The starting design is an 87-residue helical minibinder set against a RiboL-PSP-HEPN domain-containing protein from Halomonas. Its third helix supplies most of the interface, laying nonpolar and aromatic side chains across the target's helices, while the first and second helices touch the flanks. All structures here are computed, and each outcome reflects a prediction about the interface, not a measurement of affinity.

Target sequence: MTSSLKDKLLNLTSARYKHLLLAMSTFKESEDALGTLLRVHLTTEGILEELIRLVFEEKSEPILSLDLRYHQKLELVSKLEIEKDWSLMPDYIVGSLRKLNKLRNQLAHSLDASITNDQVIELFMGIEQVYDDMNIASINTILKRYAFFILGSMLLKFEEIDDDAE

Starting binder sequence: MSLKEIIKKLDELMDAVDELDEKAEDGEDDEKIAKEAEKIFKALKKLLEEFEKYLEENGEDENPMGNTILFILFYYLLMKARKLIYR

This is the structural model for those sequences.
């Protein structure tokens, strides 16, 4: 019973998640929406890097040293399969991260850019039924929920990969 | 609800999800699995609301790393239960 929660806590405090947890634990209520979006983008890029480390192991260092851009990491990871028809990343996560990257790039290129609830709700790819208040919640709240949605989904995927390792 | 009670209930729901996942791997009926997973999903959603209320009333600043870990575990379990519903 308590060992199951203890095992998850030990896993989450491991080196794999350390910088992701730090990035997520520093969200501030007063941070503007653009700043929050950039933190979420950075956090998800860290997840992509951890997936690359998981698949390529010792060969990941040459790959990561190429200083790949976000979209390049995403496309690399999106094309990897553990086995036939068992992708490394669920399609809805790939689609979500593409939308996130496009949103970040749009805001980086516009002086009058603003973020709307609809734009951040789209990031959930139709899986936001956990919350009933997304259309009235603050942008920062929605983005934090999104980050936890992505991290939780990928923790589940990392667990499946670890369990399948021979 | 106290933090201690929230953590205890989360641990119980984690055990329930893990037990249900084992039954699914053992070939138990998909409709029975989905029905039980929906119950767990709803309980997790309700407990997450209690956790958010707790933080609102008691402040997020006391243990931001611990709060982050709990949120990730909540979403991990929500997605694991959802996977069992739509499997």
């Amino acid at each position: 019973m308590t060992s199951s929660l203890k095992d998850k806590l030990l896993n989450l405090t491991s080196a794999r998640y350390k910088h992701l947890l730090l990035a997520m634990s520093t969200f501030k209520e007063s941070e503007d929406a653009l700043g929050t979006l950039l933190r979420v983008h950075l956090t998800t890029e860290g997840i992509l890097e951890e997936l690359i480390r998981l698949v390529f192991e010792e060969k990941s260092e040459p790959i990561l040293s190429l200083d790949l851009r976000y979209h390049q990491k995403l496309e690399l990871v999106s094309k990897l399969e553990i086995e036939k028809d068992w992708s490394l990343m669920p399609d809805y996560i790939v689609g979500s991260l593409r939308k996130l990257n496009k949103l970040r790039n749009q805001l980086a290129h516009s002086l009058d850019a603003s973020i709307t609830n609809d734009q951040v709700i789209e990031l959930f790819m139709g899986i936001e039924q956990v919350y009933d208040d997304m259309n009235i919640a603050s942008i920062n709240t929605i983005l934090k929920r999104y980050a936890f949605f992505i991290l939780g989904s990928m923790l589940l995927k990392f667990e499946e990969i670890d369990d399948d390792a021979e | 609800m106290s933090l201690k009670e929230i953590i205890k209930k989360l641990d119980e729901l984690m055990d329930a999800v893990d037990e249900l996942d084992e039954k699914a791997e053992d070939g138990e009926d998909d409709e029975k699995i989905a029905k039980e997973a929906e119950k767990i999903f709803k309980a997790l959603k309700k407990l997450l609301e209690e956790f958010e209320k707790y933080l609102e009333e008691n402040g997020e600043d006391e243990n931001p790393m611990g709060n982050t870990i709990l949120f990730i575990l909540f979403y991990y379990l929500l997605m694991k239960a959802r996977k069992l519903i739509y499997r």

Each design is made from the baseline, the best sequence so far, and compared with it. The starting design is the first baseline.

With K80→F, on the binder's third helix, predicted affinity decreases sharply. The lysine lies against target L156 and forms a salt bridge with target E159, whereas the variant cannot be placed on the target with confidence. Lysine offers both a nonpolar stem and a charged tip, and a rigid, neutral ring probably suits this mixed surface less well.

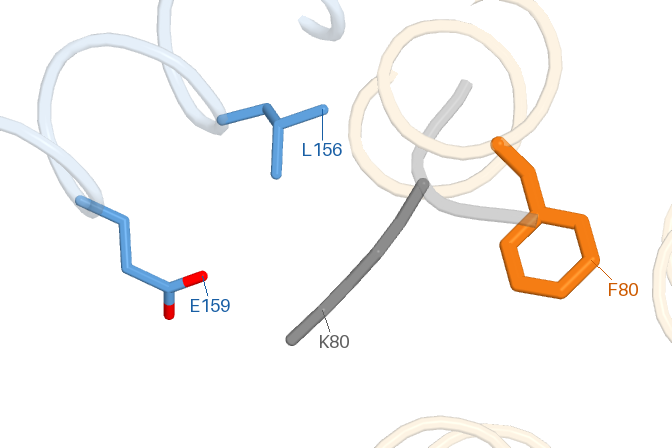
K80→F laid onto the earlier design's pose near target L156 and E159, with the old side chain gray, the new one orange and target residues blue. Here and below, any dashes link polar atoms that lie close in one sampled model; the text goes by what most predictions agree on, which may be fewer bonds.

Y75→R, on the same helix, brings a large predicted loss. The tyrosine nestles among target Y131, F148 and F149 and hydrogen-bonds to Y131. No reliable binding mode emerges for the arginine variant. A likely cause is that it removes a ring from an aromatic cluster and puts a charge where shedding water is costly.

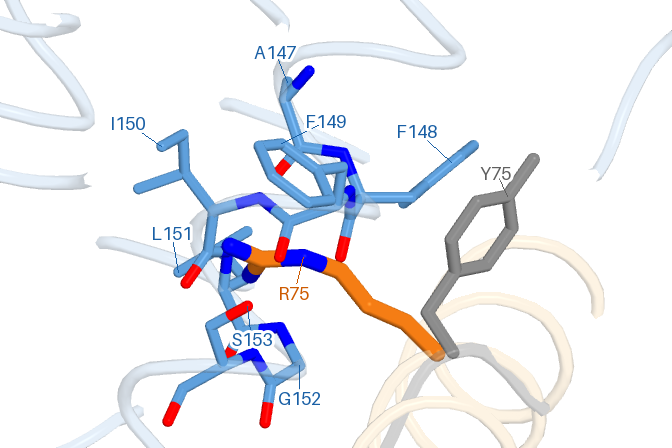
Y75→R laid onto the earlier design's pose, with target F148, F149 and neighboring residues.

I69→Y, also on the third helix, underperforms in silico. The isoleucine touches target L21. Tyrosine keeps that contact and reaches target T13, but binder T68 loses its contact with target M24. The bulky ring may gain its extra reach by unsettling the packing next door.

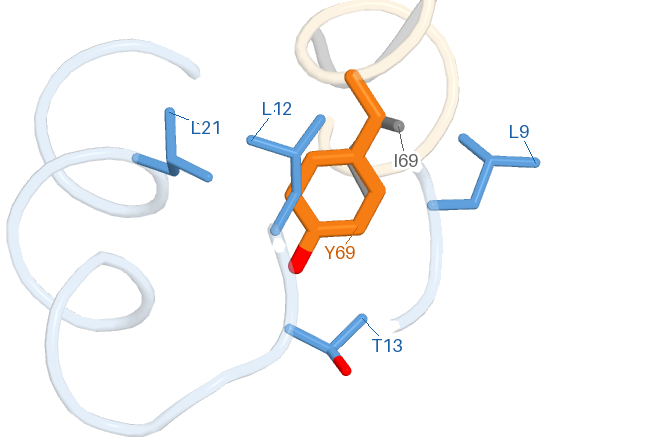
I69→Y with target L9, L12, T13 and L21.

E60→F, in a binder loop, leaves predicted affinity essentially unchanged. The glutamate forms a salt bridge with target K144, and phenylalanine rests against the same lysine instead. Either the two interactions are of similar worth or this position contributes little. The baseline keeps E60.

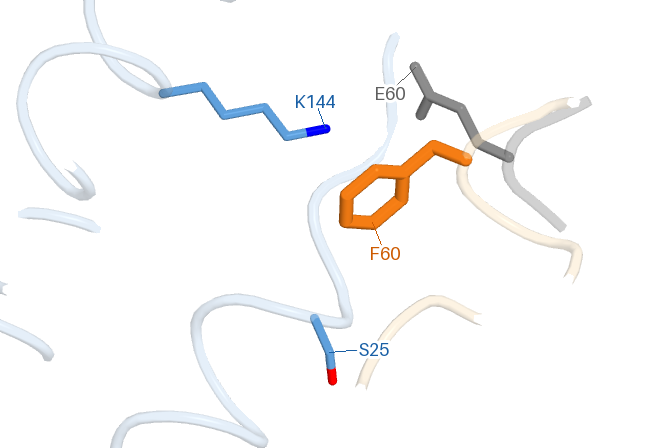
E60→F with target S25 and K144.

L73→W is predicted to impair binding severely. In the middle of the third helix, the leucine fits against target K8 and L12, and with tryptophan the model finds no dependable arrangement of the complex. Both residues are hydrophobic, so the probable difficulty is size and shape: an indole needs much more room than a leucine.

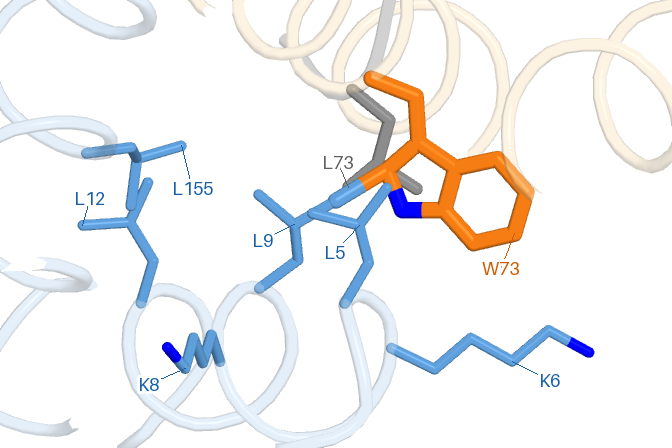
L73→W with target L5, K8, L9, L12 and L155.

With F41→I, on the second helix, predicted affinity increases. The phenylalanine lies on target V130, while the smaller isoleucine only grazes target Q129. Elsewhere, binder M79 gains contact with target V130, binder T68 reaches target F148, and binder R82 hydrogen-bonds to the backbone of target G126. Binder Y75 gives up both its packing and its hydrogen bond with target Y131. Since the new residue touches so little, the benefit seems indirect, perhaps because removing the ring lets the third helix settle differently. This design becomes the baseline.

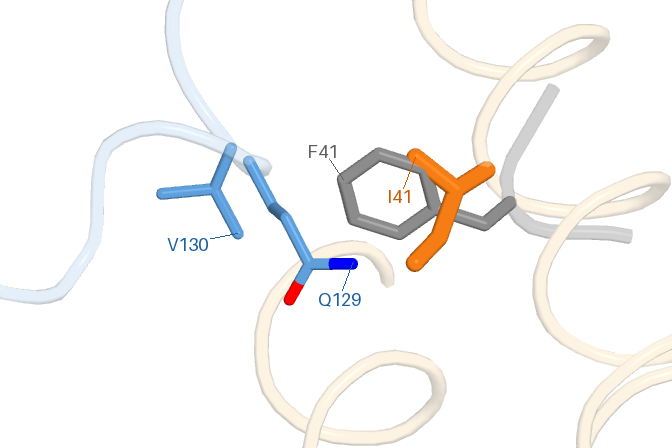
F41→I with target Q129 and V130.

K45→R, one turn along the second helix, comes out level in the prediction. Both side chains hydrogen-bond to the backbone of target Q129, and arginine trades the lysine's contact with target V130 for one with D132. Either long, positive residue appears to serve, and K45 stays.

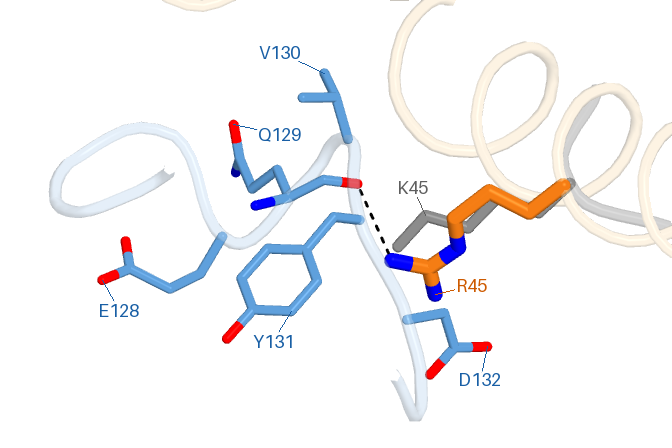
K45→R with target residues E128 through D132.

Y75→F makes no appreciable difference to predicted binding. In this baseline the tyrosine sits against target R145, F148 and F149, and its earlier hydrogen bond is already gone. Phenylalanine preserves those contacts and adds target Y131. Read alongside the arginine result, this suggests that the ring matters and the hydroxyl is dispensable. The baseline retains tyrosine.

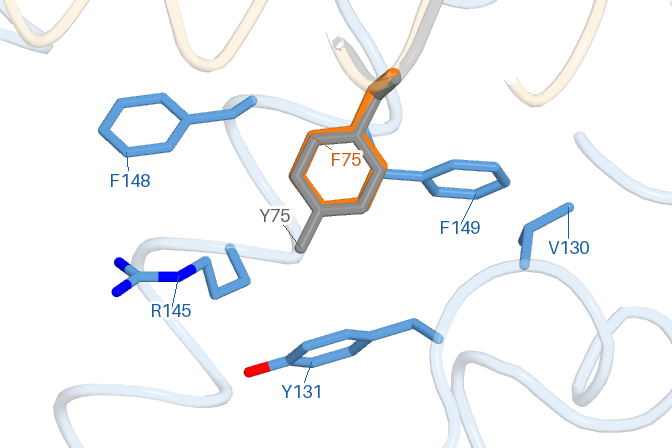
Y75→F with target V130, Y131, R145, F148 and F149.

D18→Y, on the first helix, comes out behind in the prediction. The aspartate just brushes target T2 and S3. Tyrosine makes a firmer contact with target S4, but binder I72 parts from target L12. A ring at this polar edge may be poor compensation for hydrophobic packing lost at the center.

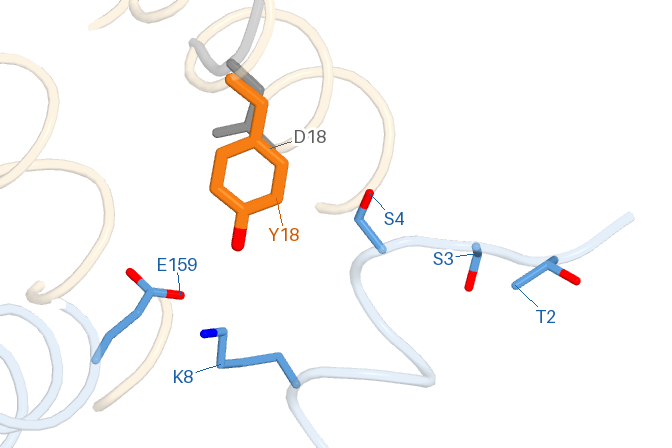
D18→Y with target T2, S3, S4, K8 and E159.

Together, D18→H on the first helix and F71→I and R82→I on the third produce a large predicted loss. H18 has no lasting contact with the target, I71 still touches target F148 as the phenylalanine did, and I82 leans on target I127 in place of the arginine's hydrogen bond to the G126 backbone. Binder D11 gains hydrogen bonding to target T2, and binder K45 shifts its backbone partner from target Q129 to V130. Meanwhile, binder E52 loses a salt bridge to target R145, and binder Y76 loses contact with target G152. Smaller side chains at 71 and 82 may loosen the fit, but the blame cannot be assigned to any one substitution.

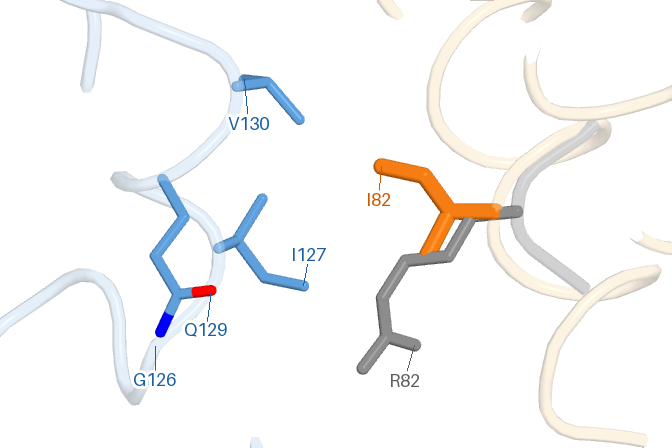
R82→I with target G126, I127, Q129 and V130.

Combining E52→Q on the second helix with T68→W and I69→K on the third yields a predicted gain. Q52 gives up the salt bridge and only skims target R145. W68 keeps the threonine's contacts with target M24, S25 and F148 and extends to F27 and K144. K69 retains target L21 and adds L9 and L12, presumably through its hydrocarbon stem, which can bend where the tyrosine tried earlier cannot.

Around these sites, binder L10 meets target L5, and binder I41 closes on target Q129. Binder K45 leaves target V130 and moves its hydrogen bond from the Q129 backbone to that of E128, while binder R82 loses its bond to target G126. Broader nonpolar coverage is a plausible source of the gain, though no substitution is tested alone. All three pass into the new baseline.

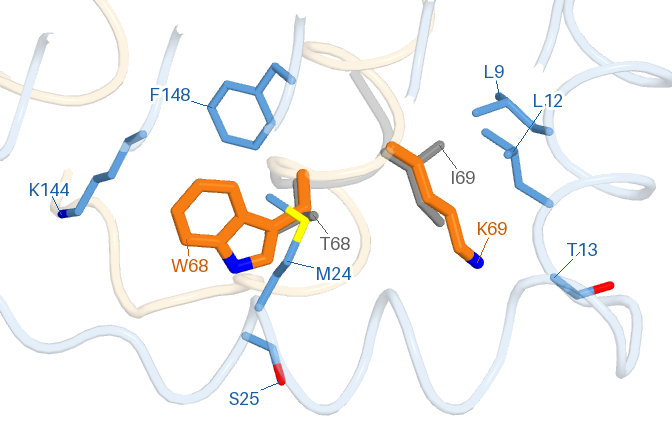
T68→W and I69→K with target L9, L12, T13, M24, S25, K144 and F148.

I7→G, on the first helix, underperforms by a wide margin in silico. The isoleucine has only a glancing contact with target L5, yet the variant has no well-defined position on the target. The contacts do not explain this. Glycine favors helices poorly and leaves a void, so it may weaken the binder's own fold.

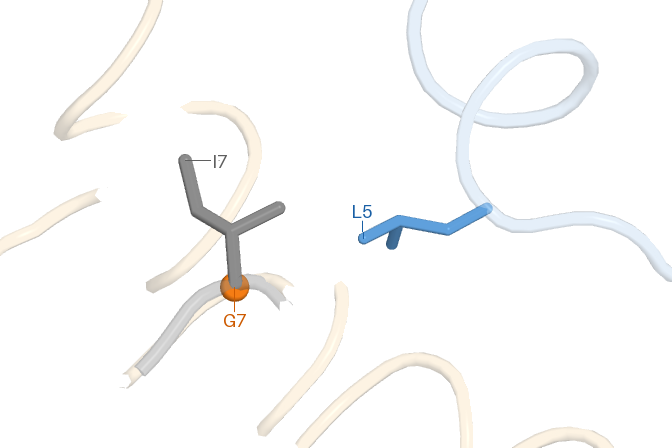
I7→G laid onto the earlier design's pose, with target L5.

D11→G, a turn further along, is neutral in the prediction. The aspartate touches target L5 and hydrogen-bonds to its backbone, whereas glycine makes only faint contact with target T2 and L5. A hydrogen bond at the rim competes with water and may be worth little. The result also suggests that I7→G reflects the loss of that particular side chain more than a general intolerance of glycine in this helix. D11 is kept.

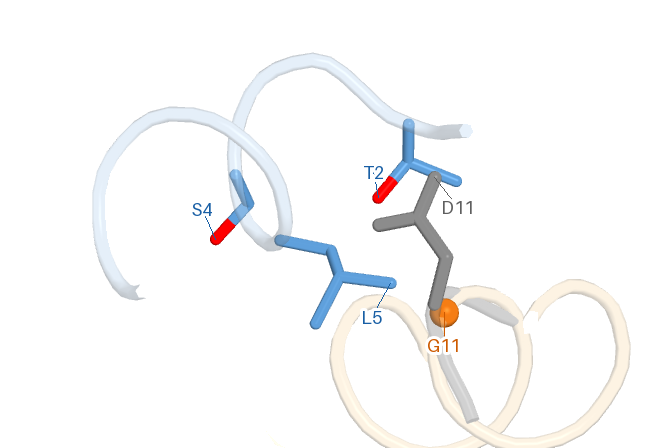
D11→G with target T2, S4 and L5.

On the third helix, M79→F causes a steep drop in predicted affinity. The methionine reaches among target Y92, I127, V130 and F149, and the phenylalanine variant yields no trustworthy model of the complex. A slender, flexible chain can probably follow the contours of this pocket in a way that a flat ring cannot.

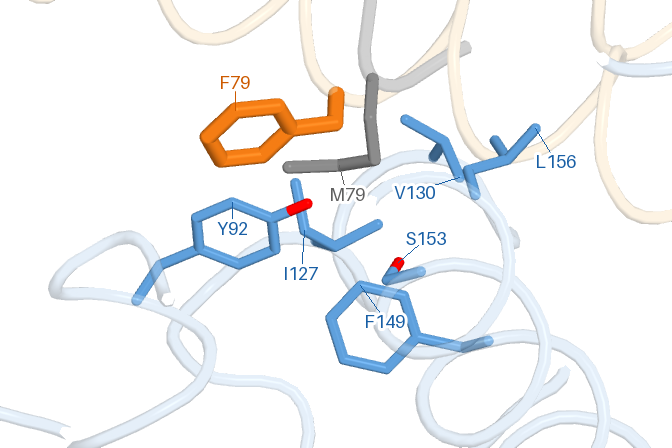
M79→F with target Y92, I127, V130, F149, S153 and L156.

K45→R, now made in the baseline that carries Q52, W68 and K69, gives neither a predicted gain nor a loss. Here the lysine touches target Q129 and hydrogen-bonds to the backbone of E128. Arginine turns instead to target D132 and forms a salt bridge. The exchange appears to be an even one, and lysine remains.

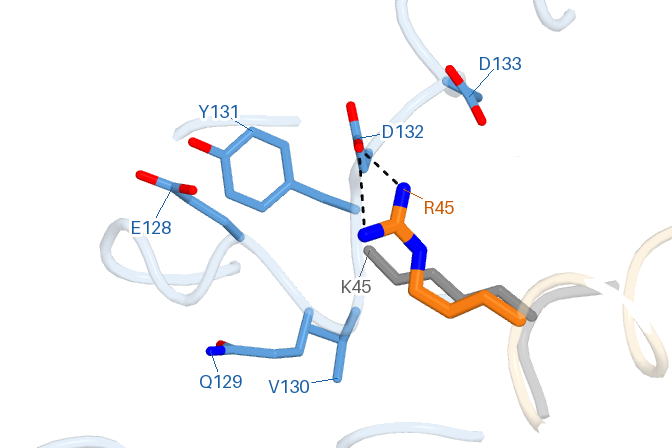
K45→R with target residues E128 through D133.

The best design overall carries F41→I, E52→Q, T68→W and I69→K. Its interface is modelled with confidence, and it comes out far ahead of the starting design in the prediction.

Final binder sequence: MSLKEIIKKLDELMDAVDELDEKAEDGEDDEKIAKEAEKIIKALKKLLEEFQKYLEENGEDENPMGNWKLFILFYYLLMKARKLIYR

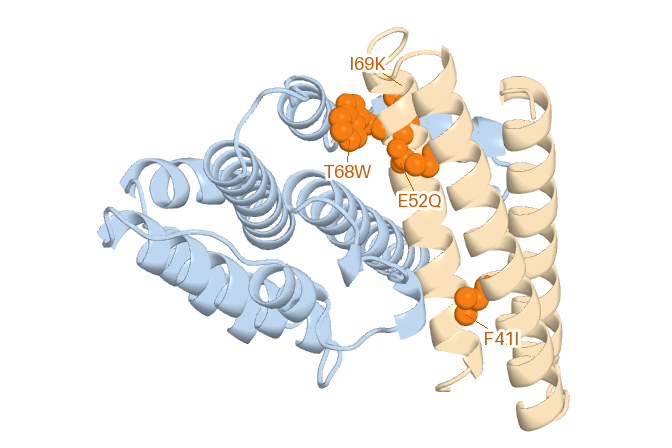
The whole final complex, with the target pale blue, the binder pale orange and side chains that differ from the start shown as orange spheres.

For this target, the predictions favor a central helix with closely fitted nonpolar side chains. Binder position 75 calls for an aromatic ring, tyrosine or phenylalanine, against target F148 and F149. Leucine suits position 73, beside target K8 and L12, and flexible methionine suits 79, in the pocket by target Y92 and V130. Lysine is preferred to phenylalanine at 80, near target L156 and E159. Tryptophan at 68 and lysine at 69 broaden the interface, although they are supported only as a set with Q52. Binder I72 and Y76 also contact the central surface, and binder K83 pairs with target E160, but none of these is varied.

On the flanks, the predictions favor isoleucine over phenylalanine at binder position 41 and keeping isoleucine at 7. Polar contacts at 11, 45 and 60 can be exchanged or lost with little effect, so an added salt bridge is no guarantee of improvement. They weigh against large rings at 18, 69, 73, 79 and 80, arginine at 75, glycine at 7, and the combination of H18, I71 and I82.